Student: The target is a DUF5753 domain-containing protein from Bacteroidota, and the binder is a nanobody.

Target sequence: MAASDAVLEIPVTYRGEELVFPAQVLMTGYTHKIQVDIDGQFIMFEPDEERNYRAVLDQAQLEKGARIDIELLQAIARVLESVVK

Starting nanobody: DVQLVESGGGLVQPGGSLRLSCAASGFTFSSYVMSWFRQAPGKEREFIGAIYSSGWVQYYAVSEKGRFTISRDNSKNTLYLQMNSLRPEDTAVYYCAAVRSNEIETRGESFDYWGQGTLVTVSS

The predicted pose of the binder on its target:
Amino acid sequence: MAASDAVLEIPVTYRGEELVFPAQVLMTGYTHKIQVDIDGQFIMFEPDEERNYRAVLDQAQLEKGARIDIELLQAIARVLESVVK
Amino acid sequence: DVQLVESGGGLVQPGGSLRLSCAASGFTFSSYVMSWFRQAPGKEREFIGAIYSSGWVQYYAVSEKGRFTISRDNSKNTLYLQMNSLRPEDTAVYYCAAVRSNEIETRGESFDYWGQGTLVTVSS
């Protein structure tokens, strides 16, 4: 298993502020995921069958509850979906 | 009085699909994060995923591995779970739950309202 990764930045307008989040595209087999660094909290986004992106939480995040604003997750997902055309 | 009522459970063959519904009443549905959980016999309740407002934010547990899709229709006060590529280990009672929160909630004790559950059996 070999990862072929790309690094990118996700520009987001959130509550009137222009923010940029580092991200990495992770290729695994025949699919991909986008890991977004939100102030040190890494949230995985993956496409569904309709090419919408959704956040996917790992076991540690499920147990402690990631402390991330839902509106921010929305803004990030909107940007990811707009570039998948 | 708050009610969440799941429906759509039943017997399905492995590889099959099933769509669950959760009818909600007694609260402002569009203001709540809605979530699906499941509990298999002898196991702890497991978070599946959640959705905020009219479908904008969806977050899922890694364990479902992309086979499940949550949606909601705020005009009908209804939450949905589309389950594809079903496997015997998906056999469980499926519950919907609701919480009013601005942050990600994945632990069952954080949710305010719960349905009674609907049984899904995946068996050949």

How does it sit?

Tutor: All structures and binding effects here are computed, not measured. Numbering is sequential along each chain, not by antibody convention. The nanobody's Q58, Y60 and V62 form backbone hydrogen bonds with a target strand at A55 and L57. In CDR2, Y52, W56 and V57 lie against the target helix around I70 and Q74. CDR3 reaches that helix, the preceding loop and target L62.

Student: What about W to L at position 56, Q to T at 58 and N to R at 102?

Tutor: W56 rests on target Q74 and R78, while Q58 and N102 bond through their backbones to target A55 and I70. The prediction is essentially unchanged, so the start remains the running best. Both backbone bonds survive, but L56 loses target R78. R102 forms a salt bridge with target D69 while approaching the like-charged R15, so these effects may cancel.

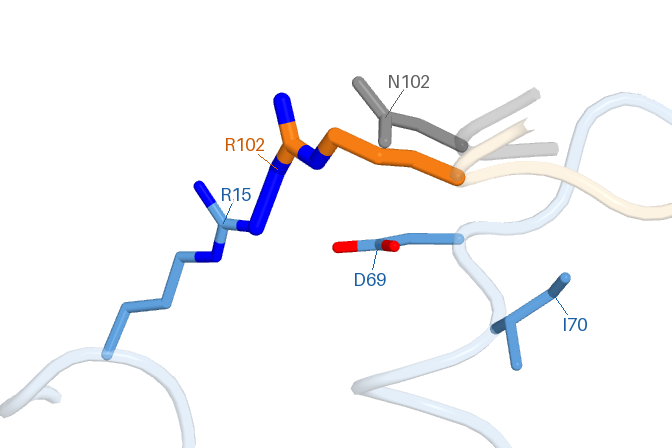
N to R at position 102, old side chain gray and new orange, with target R15, D69 and I70 in blue. These views use one predicted model apiece and draw its polar contacts as dashes; the text follows the consensus of the predictions, so the two can differ.

Student: And W to N at position 56, N to L at 102 and I to Y at 104?

Tutor: W56 and N102 sit as described, and I104 touches target L73. This mutant gives a predicted loss. It has no reliable placement on the target, so contacts cannot tell us why.

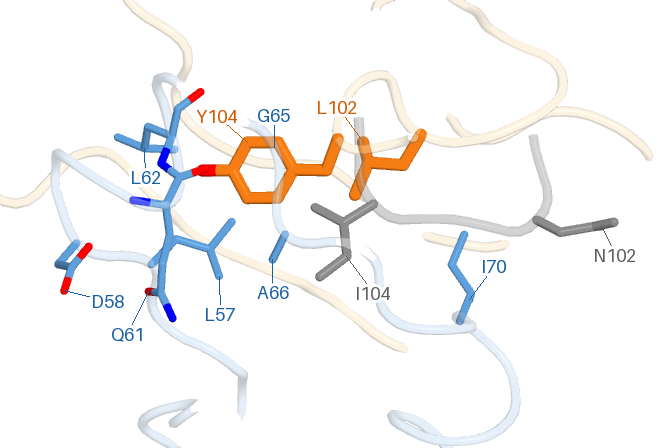
I to Y at position 104 and N to L at 102, overlaid on the earlier pose near target L57, L62 and I70.

Student: What about Y to L at position 52, W to Q at 56 and Q to T at 58?

Tutor: Y52 touches target I70, W56 meets Q74 and R78, and Q58 pairs with A55. A predicted gain makes this the running best. L52 reaches target I70 and Q74, Q56 has no lasting contact, T58 keeps the backbone bond, and I104 picks up target I68. Smaller side chains may let CDR2 settle better against the helix, though no edit is isolated.

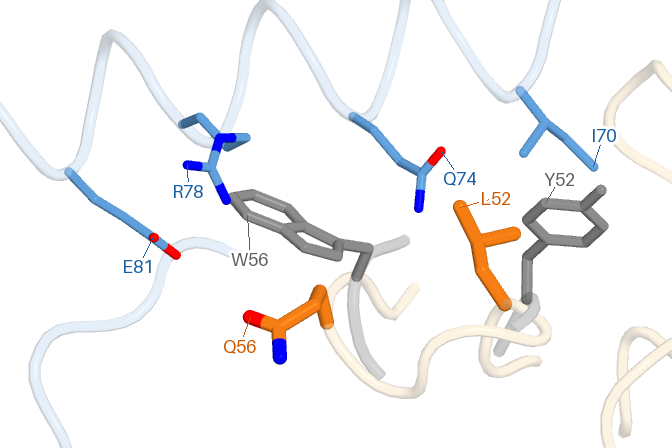
Y to L at position 52 and W to Q at 56, with target I70, Q74, R78 and E81.

Student: What follows from V to I at position 33, Q to L at 56 and N to R at 102?

Tutor: V33, in CDR1, grazes target I70, Q56 has no steady partner, and N102 bonds to I70's backbone. This is another predicted gain, and all three edits carry forward. I33 packs against target I70, L56 brushes Q74 and R78, and R102 keeps the backbone bond, close to target R15. E103 gains a salt bridge to target R67 and R107 meets G65, although I104 leaves L73. Since the edits to L56 and R102 also appear in the neutral mutant, isoleucine's extra carbon may help, but the backgrounds differ.

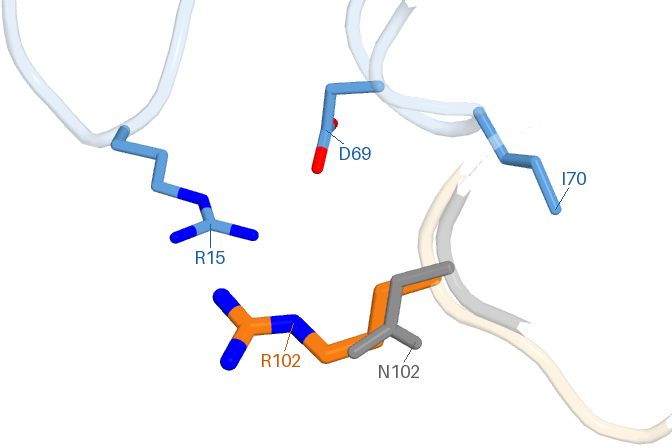
N to R at position 102, with target R15, D69 and I70.

Student: How about L to F at position 52 and S to F at 101?

Tutor: L52 lies against target I70 and Q74, and S101 skims I70. The result is a large predicted loss, without a dependable pose. Two rings may crowd the helix, though the starting design accommodates tyrosine at 52.

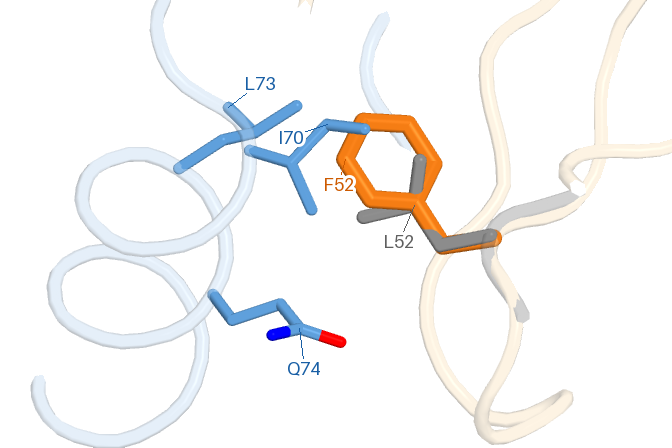
L to F at position 52, overlaid on the earlier pose beside target I70, L73 and Q74.

Student: And L to I at position 56, Y to E at 59 and T to V at 106?

Tutor: L56 brushes target Q74 and R78, Y59 covers A55 and L57, and T106 touches L62. A large predicted loss follows, and the placement is uncertain. Glutamate may be costly against that nonpolar patch of strand, but the other edits could contribute.

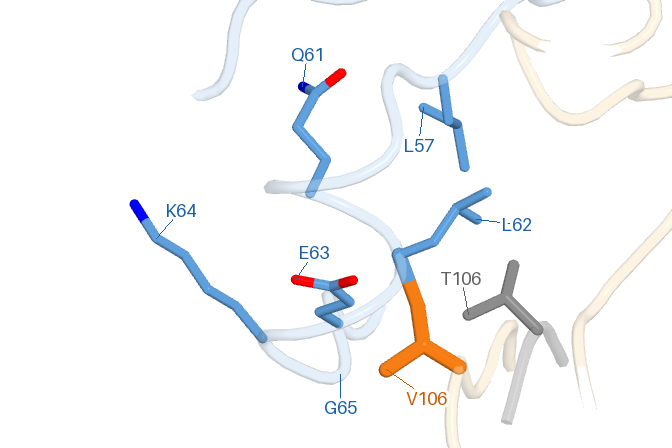
T to V at position 106, with target L57, Q61, L62 and G65.

Student: What of L to G at position 52, E to N at 103 and I to L at 104?

Tutor: L52 touches the target helix. E103 rests on target R67 and I68, forming a salt bridge with R67, and I104 meets target A66 and I68, bonding to I68's backbone. The predicted loss is large. No clear pose emerges, but removing the charge and reshaping its neighbor may loosen the hold on that loop.

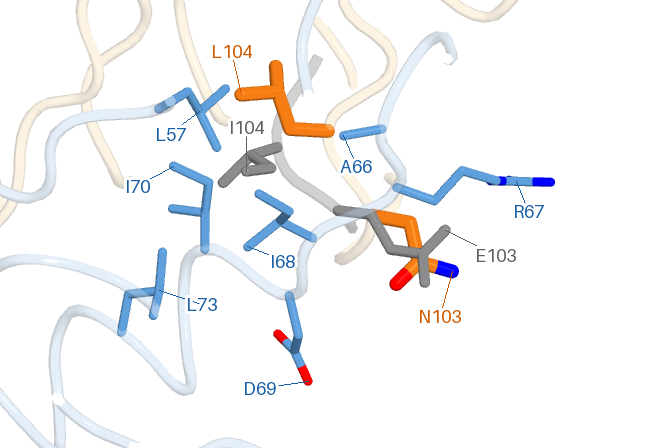
I to L at position 104 and E to N at 103, with target A66, R67, I68 and I70.

Student: Suppose L to G at position 52 comes with E to G at 103 and E to D at 105?

Tutor: L52 and E103 have those same partners, and E105 only grazes target R67. Again there is a large predicted loss, with no settled arrangement. Glycine at 103 cannot make the salt bridge and may leave CDR3 too flexible, although the shared edit at 52 clouds the comparison.

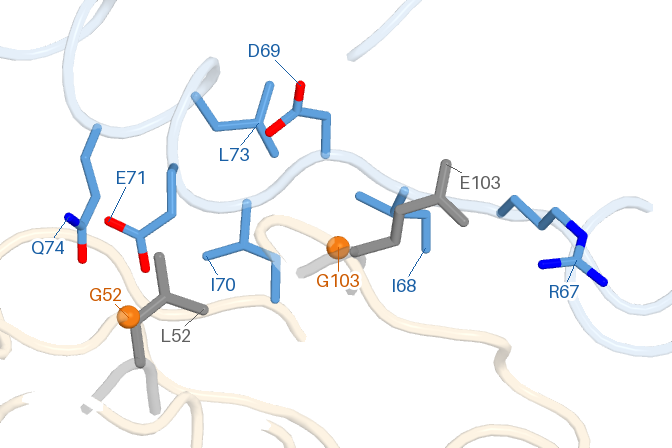
E to G at position 103 and L to G at 52, with target R67, I68, I70 and Q74.

Student: What about I to V at position 104 and R to A at 107?

Tutor: I104 sits against target A66 and I68, and R107 against G65. Shortening both brings a large predicted loss. The new contacts are unresolved, but the smaller side chains may leave the target loop poorly supported.

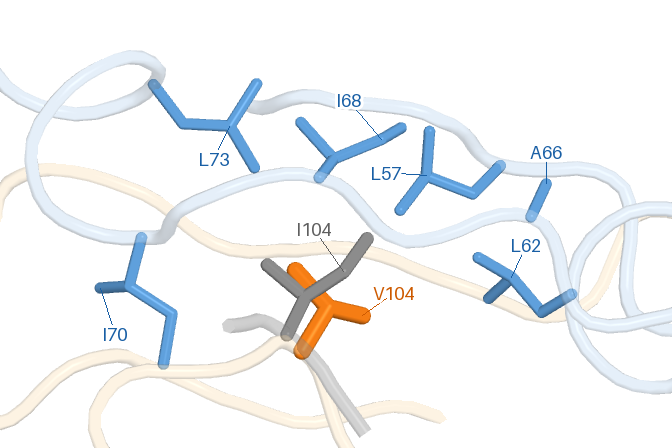
I to V at position 104, with target L57, A66, I68 and I70.

Student: And R to L at position 102, E to A at 103 and I to F at 104?

Tutor: R102 bonds to the backbone of target I70, E103 pairs with R67, and I104 holds A66 and I68. This mutant shows a large predicted loss and cannot be placed reliably. Losing the charge pair while adding a rigid ring plausibly spoils the fit.

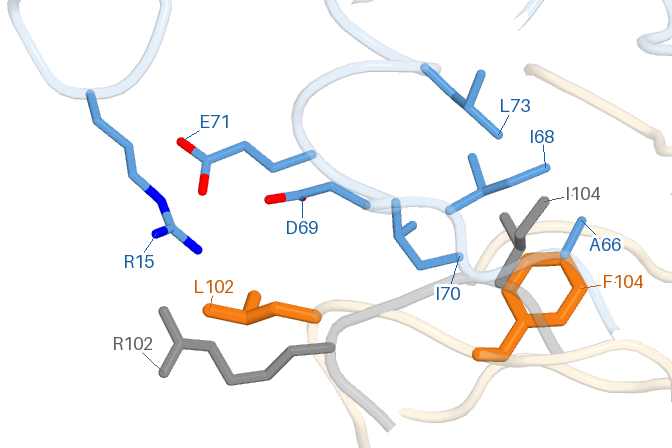
I to F at position 104 and R to L at 102, with target R15, I68, D69 and I70.

Student: How do S to F at position 101, R to K at 102 and I to T at 104 fare?

Tutor: S101 and R102 meet target I70, and I104 lies on the preceding loop. They give a large predicted loss, with no trustworthy pose. Lysine preserves the charge, so bulk at 101 or polarity at 104 seems the likelier cause. Both mutants carrying F101 fare badly, though neither isolates it.

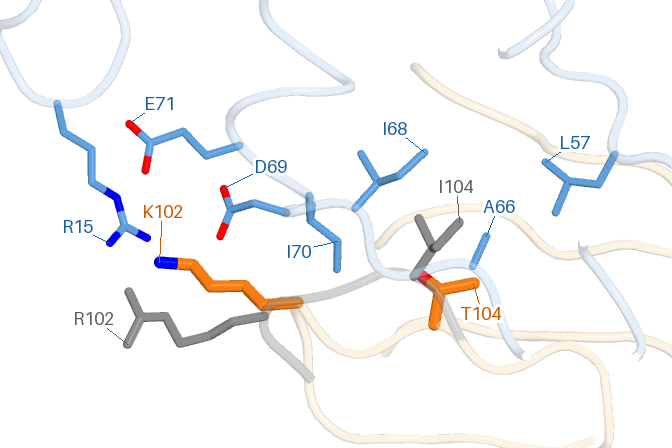
I to T at position 104 and R to K at 102, overlaid on the earlier pose near target R15, A66, I68 and D69.

Student: What about L to W at position 52, V to N at 57 and S to W at 101?

Tutor: All three face the target helix: L52 at I70 and Q74, V57 at L73 and Q74, and S101 lightly at I70. Here too the predicted loss is large and the pose unclear. The tryptophans may crowd the helix, while asparagine may suit target L73 less than nonpolar valine does.

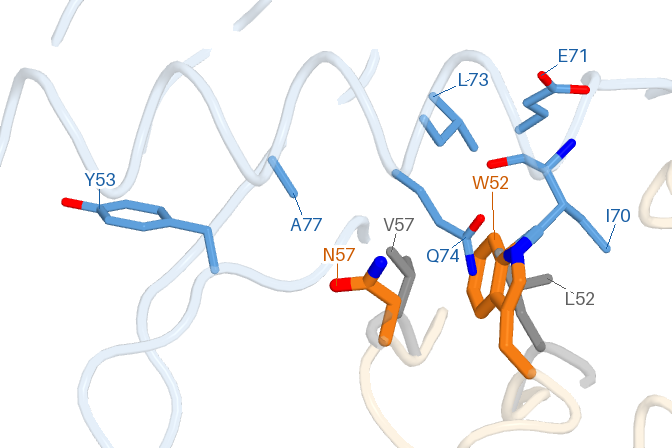
L to W at position 52 and V to N at 57, with target I70, L73, Q74 and A77.

Student: And L to G at position 52 with S to G at 54?

Tutor: L52 touches target I70 and Q74, and S54 hydrogen-bonds to Q74. The pair yields a predicted gain and becomes the running best. Neither glycine keeps a steady contact, but L56 now packs against target Q74, Y59 against L73 and V62 against L57, while R107 leaves G65. Removing side chains may let the neighbors settle closer. This also suggests that the earlier losses with G52 owe more to their CDR3 edits.

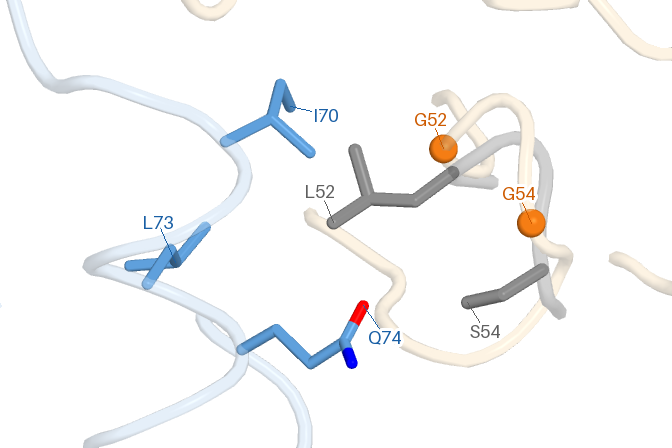
L to G at position 52 and S to G at 54, with target I70, L73 and Q74.

Student: What of T to E at position 58, E to A at 103 and I to F at 104?

Tutor: T58 bonds to the backbone of target A55, E103 pairs with R67, and I104 now touches A66, I68 and I70. The outcome is a large predicted loss, leaving no credible pose. A103 and F104 recur from an earlier losing mutant, which points toward the loop contacts without clearing E58.

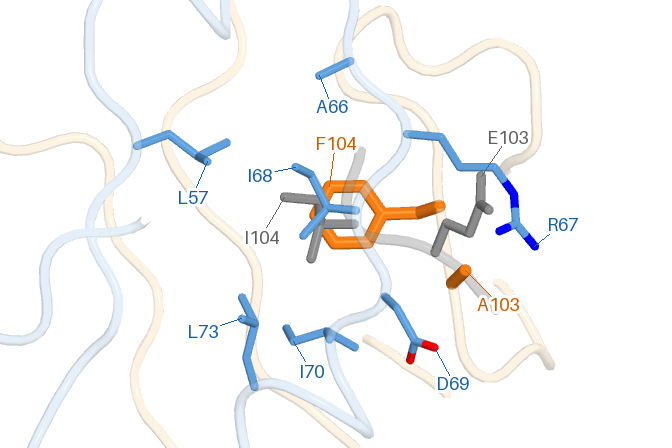
I to F at position 104 and E to A at 103, with target A66, R67, I68 and I70.

Student: How about R to L at position 102, I to Y at 104 and T to R at 106?

Tutor: R102 now has a salt bridge with target D69, I104 sits as before, and T106 touches target L62 and hydrogen-bonds to its backbone. These edits bring a large predicted loss. With the placement uncertain, lost polar contacts and crowding by larger side chains are only possible explanations.

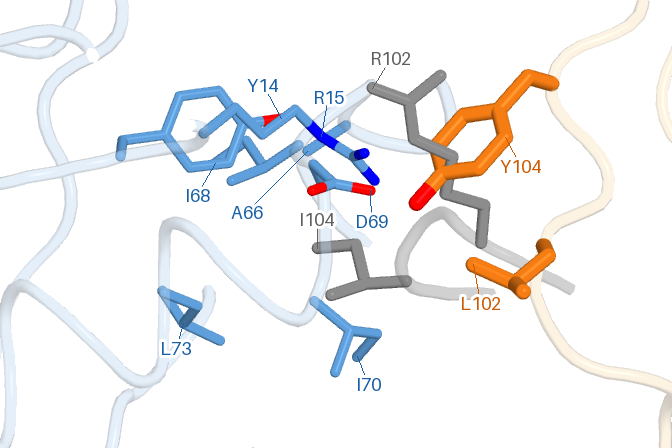
R to L at position 102 and I to Y at 104, overlaid on the earlier pose near target R15, I68, D69 and I70.

Student: And T to E at position 58, R to L at 102 and F to Y at 111?

Tutor: T58 pairs with target A55, R102 with D69 and I70, and F111 has no lasting target contact. This is a large predicted loss, again without a dependable pose. Leucine cannot form the salt bridge, and every mutant with L102 loses, but always alongside other edits.

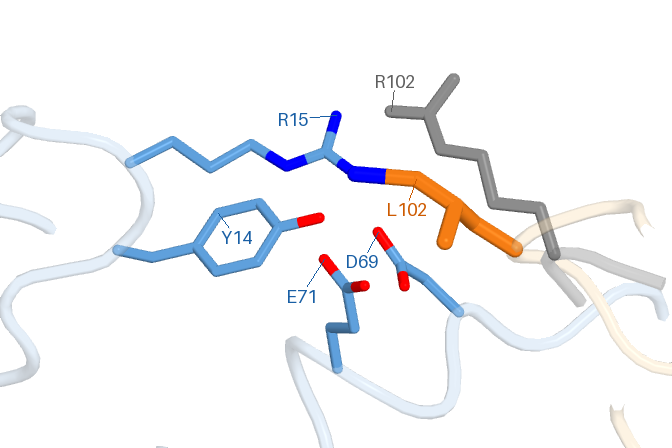
R to L at position 102, with target Y14, R15, D69 and E71.

Student: Which design is best overall?

Tutor: The mutant with glycines at 52 and 54, which also carries I33, L56, T58 and R102. It shows a large predicted gain over the start, with moderate confidence in its modelled interface.

Its sequence: DVQLVESGGGLVQPGGSLRLSCAASGFTFSSYIMSWFRQAPGKEREFIGAIGSGGLVTYYAVSEKGRFTISRDNSKNTLYLQMNSLRPEDTAVYYCAAVRSREIETRGESFDYWGQGTLVTVSS

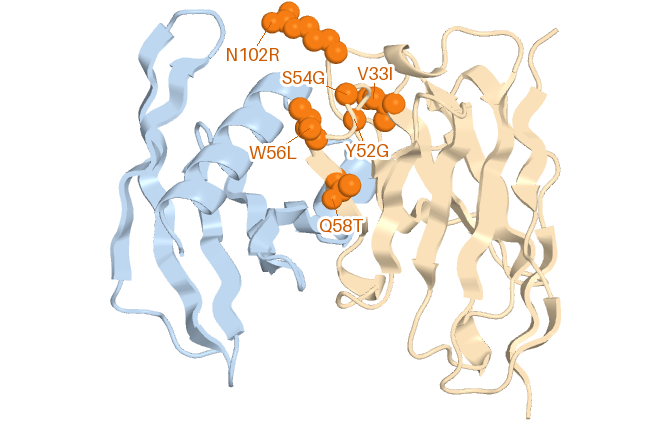
The whole final complex, target pale blue and binder pale orange, with side chains that differ from the start as orange spheres.

Student: What does this target want from a binder?

Tutor: The predictions favor backbone pairing from binder T58, Y60 and V62 to the target strand at A55 and L57. They favor hydrophobic side chains at 56, 57 and 59 against the helix bearing target I70, L73 and Q74, with glycines together at 52 and 54.

In CDR3, they favor arginine at 102 beside target D69, glutamate at 103 for R67, isoleucine at 104 against A66, I68 and I70, and threonine at 106 for L62, which binder F47 also touches. They disfavor large aromatics at 101, asparagine at 57, glutamate at 59, leucine at 102, removing the charge at 103 and replacing I104, even conservatively. Each of those warnings comes from combined edits, so the case for preserving this CDR3 stretch is firmer than the case against any single substitution.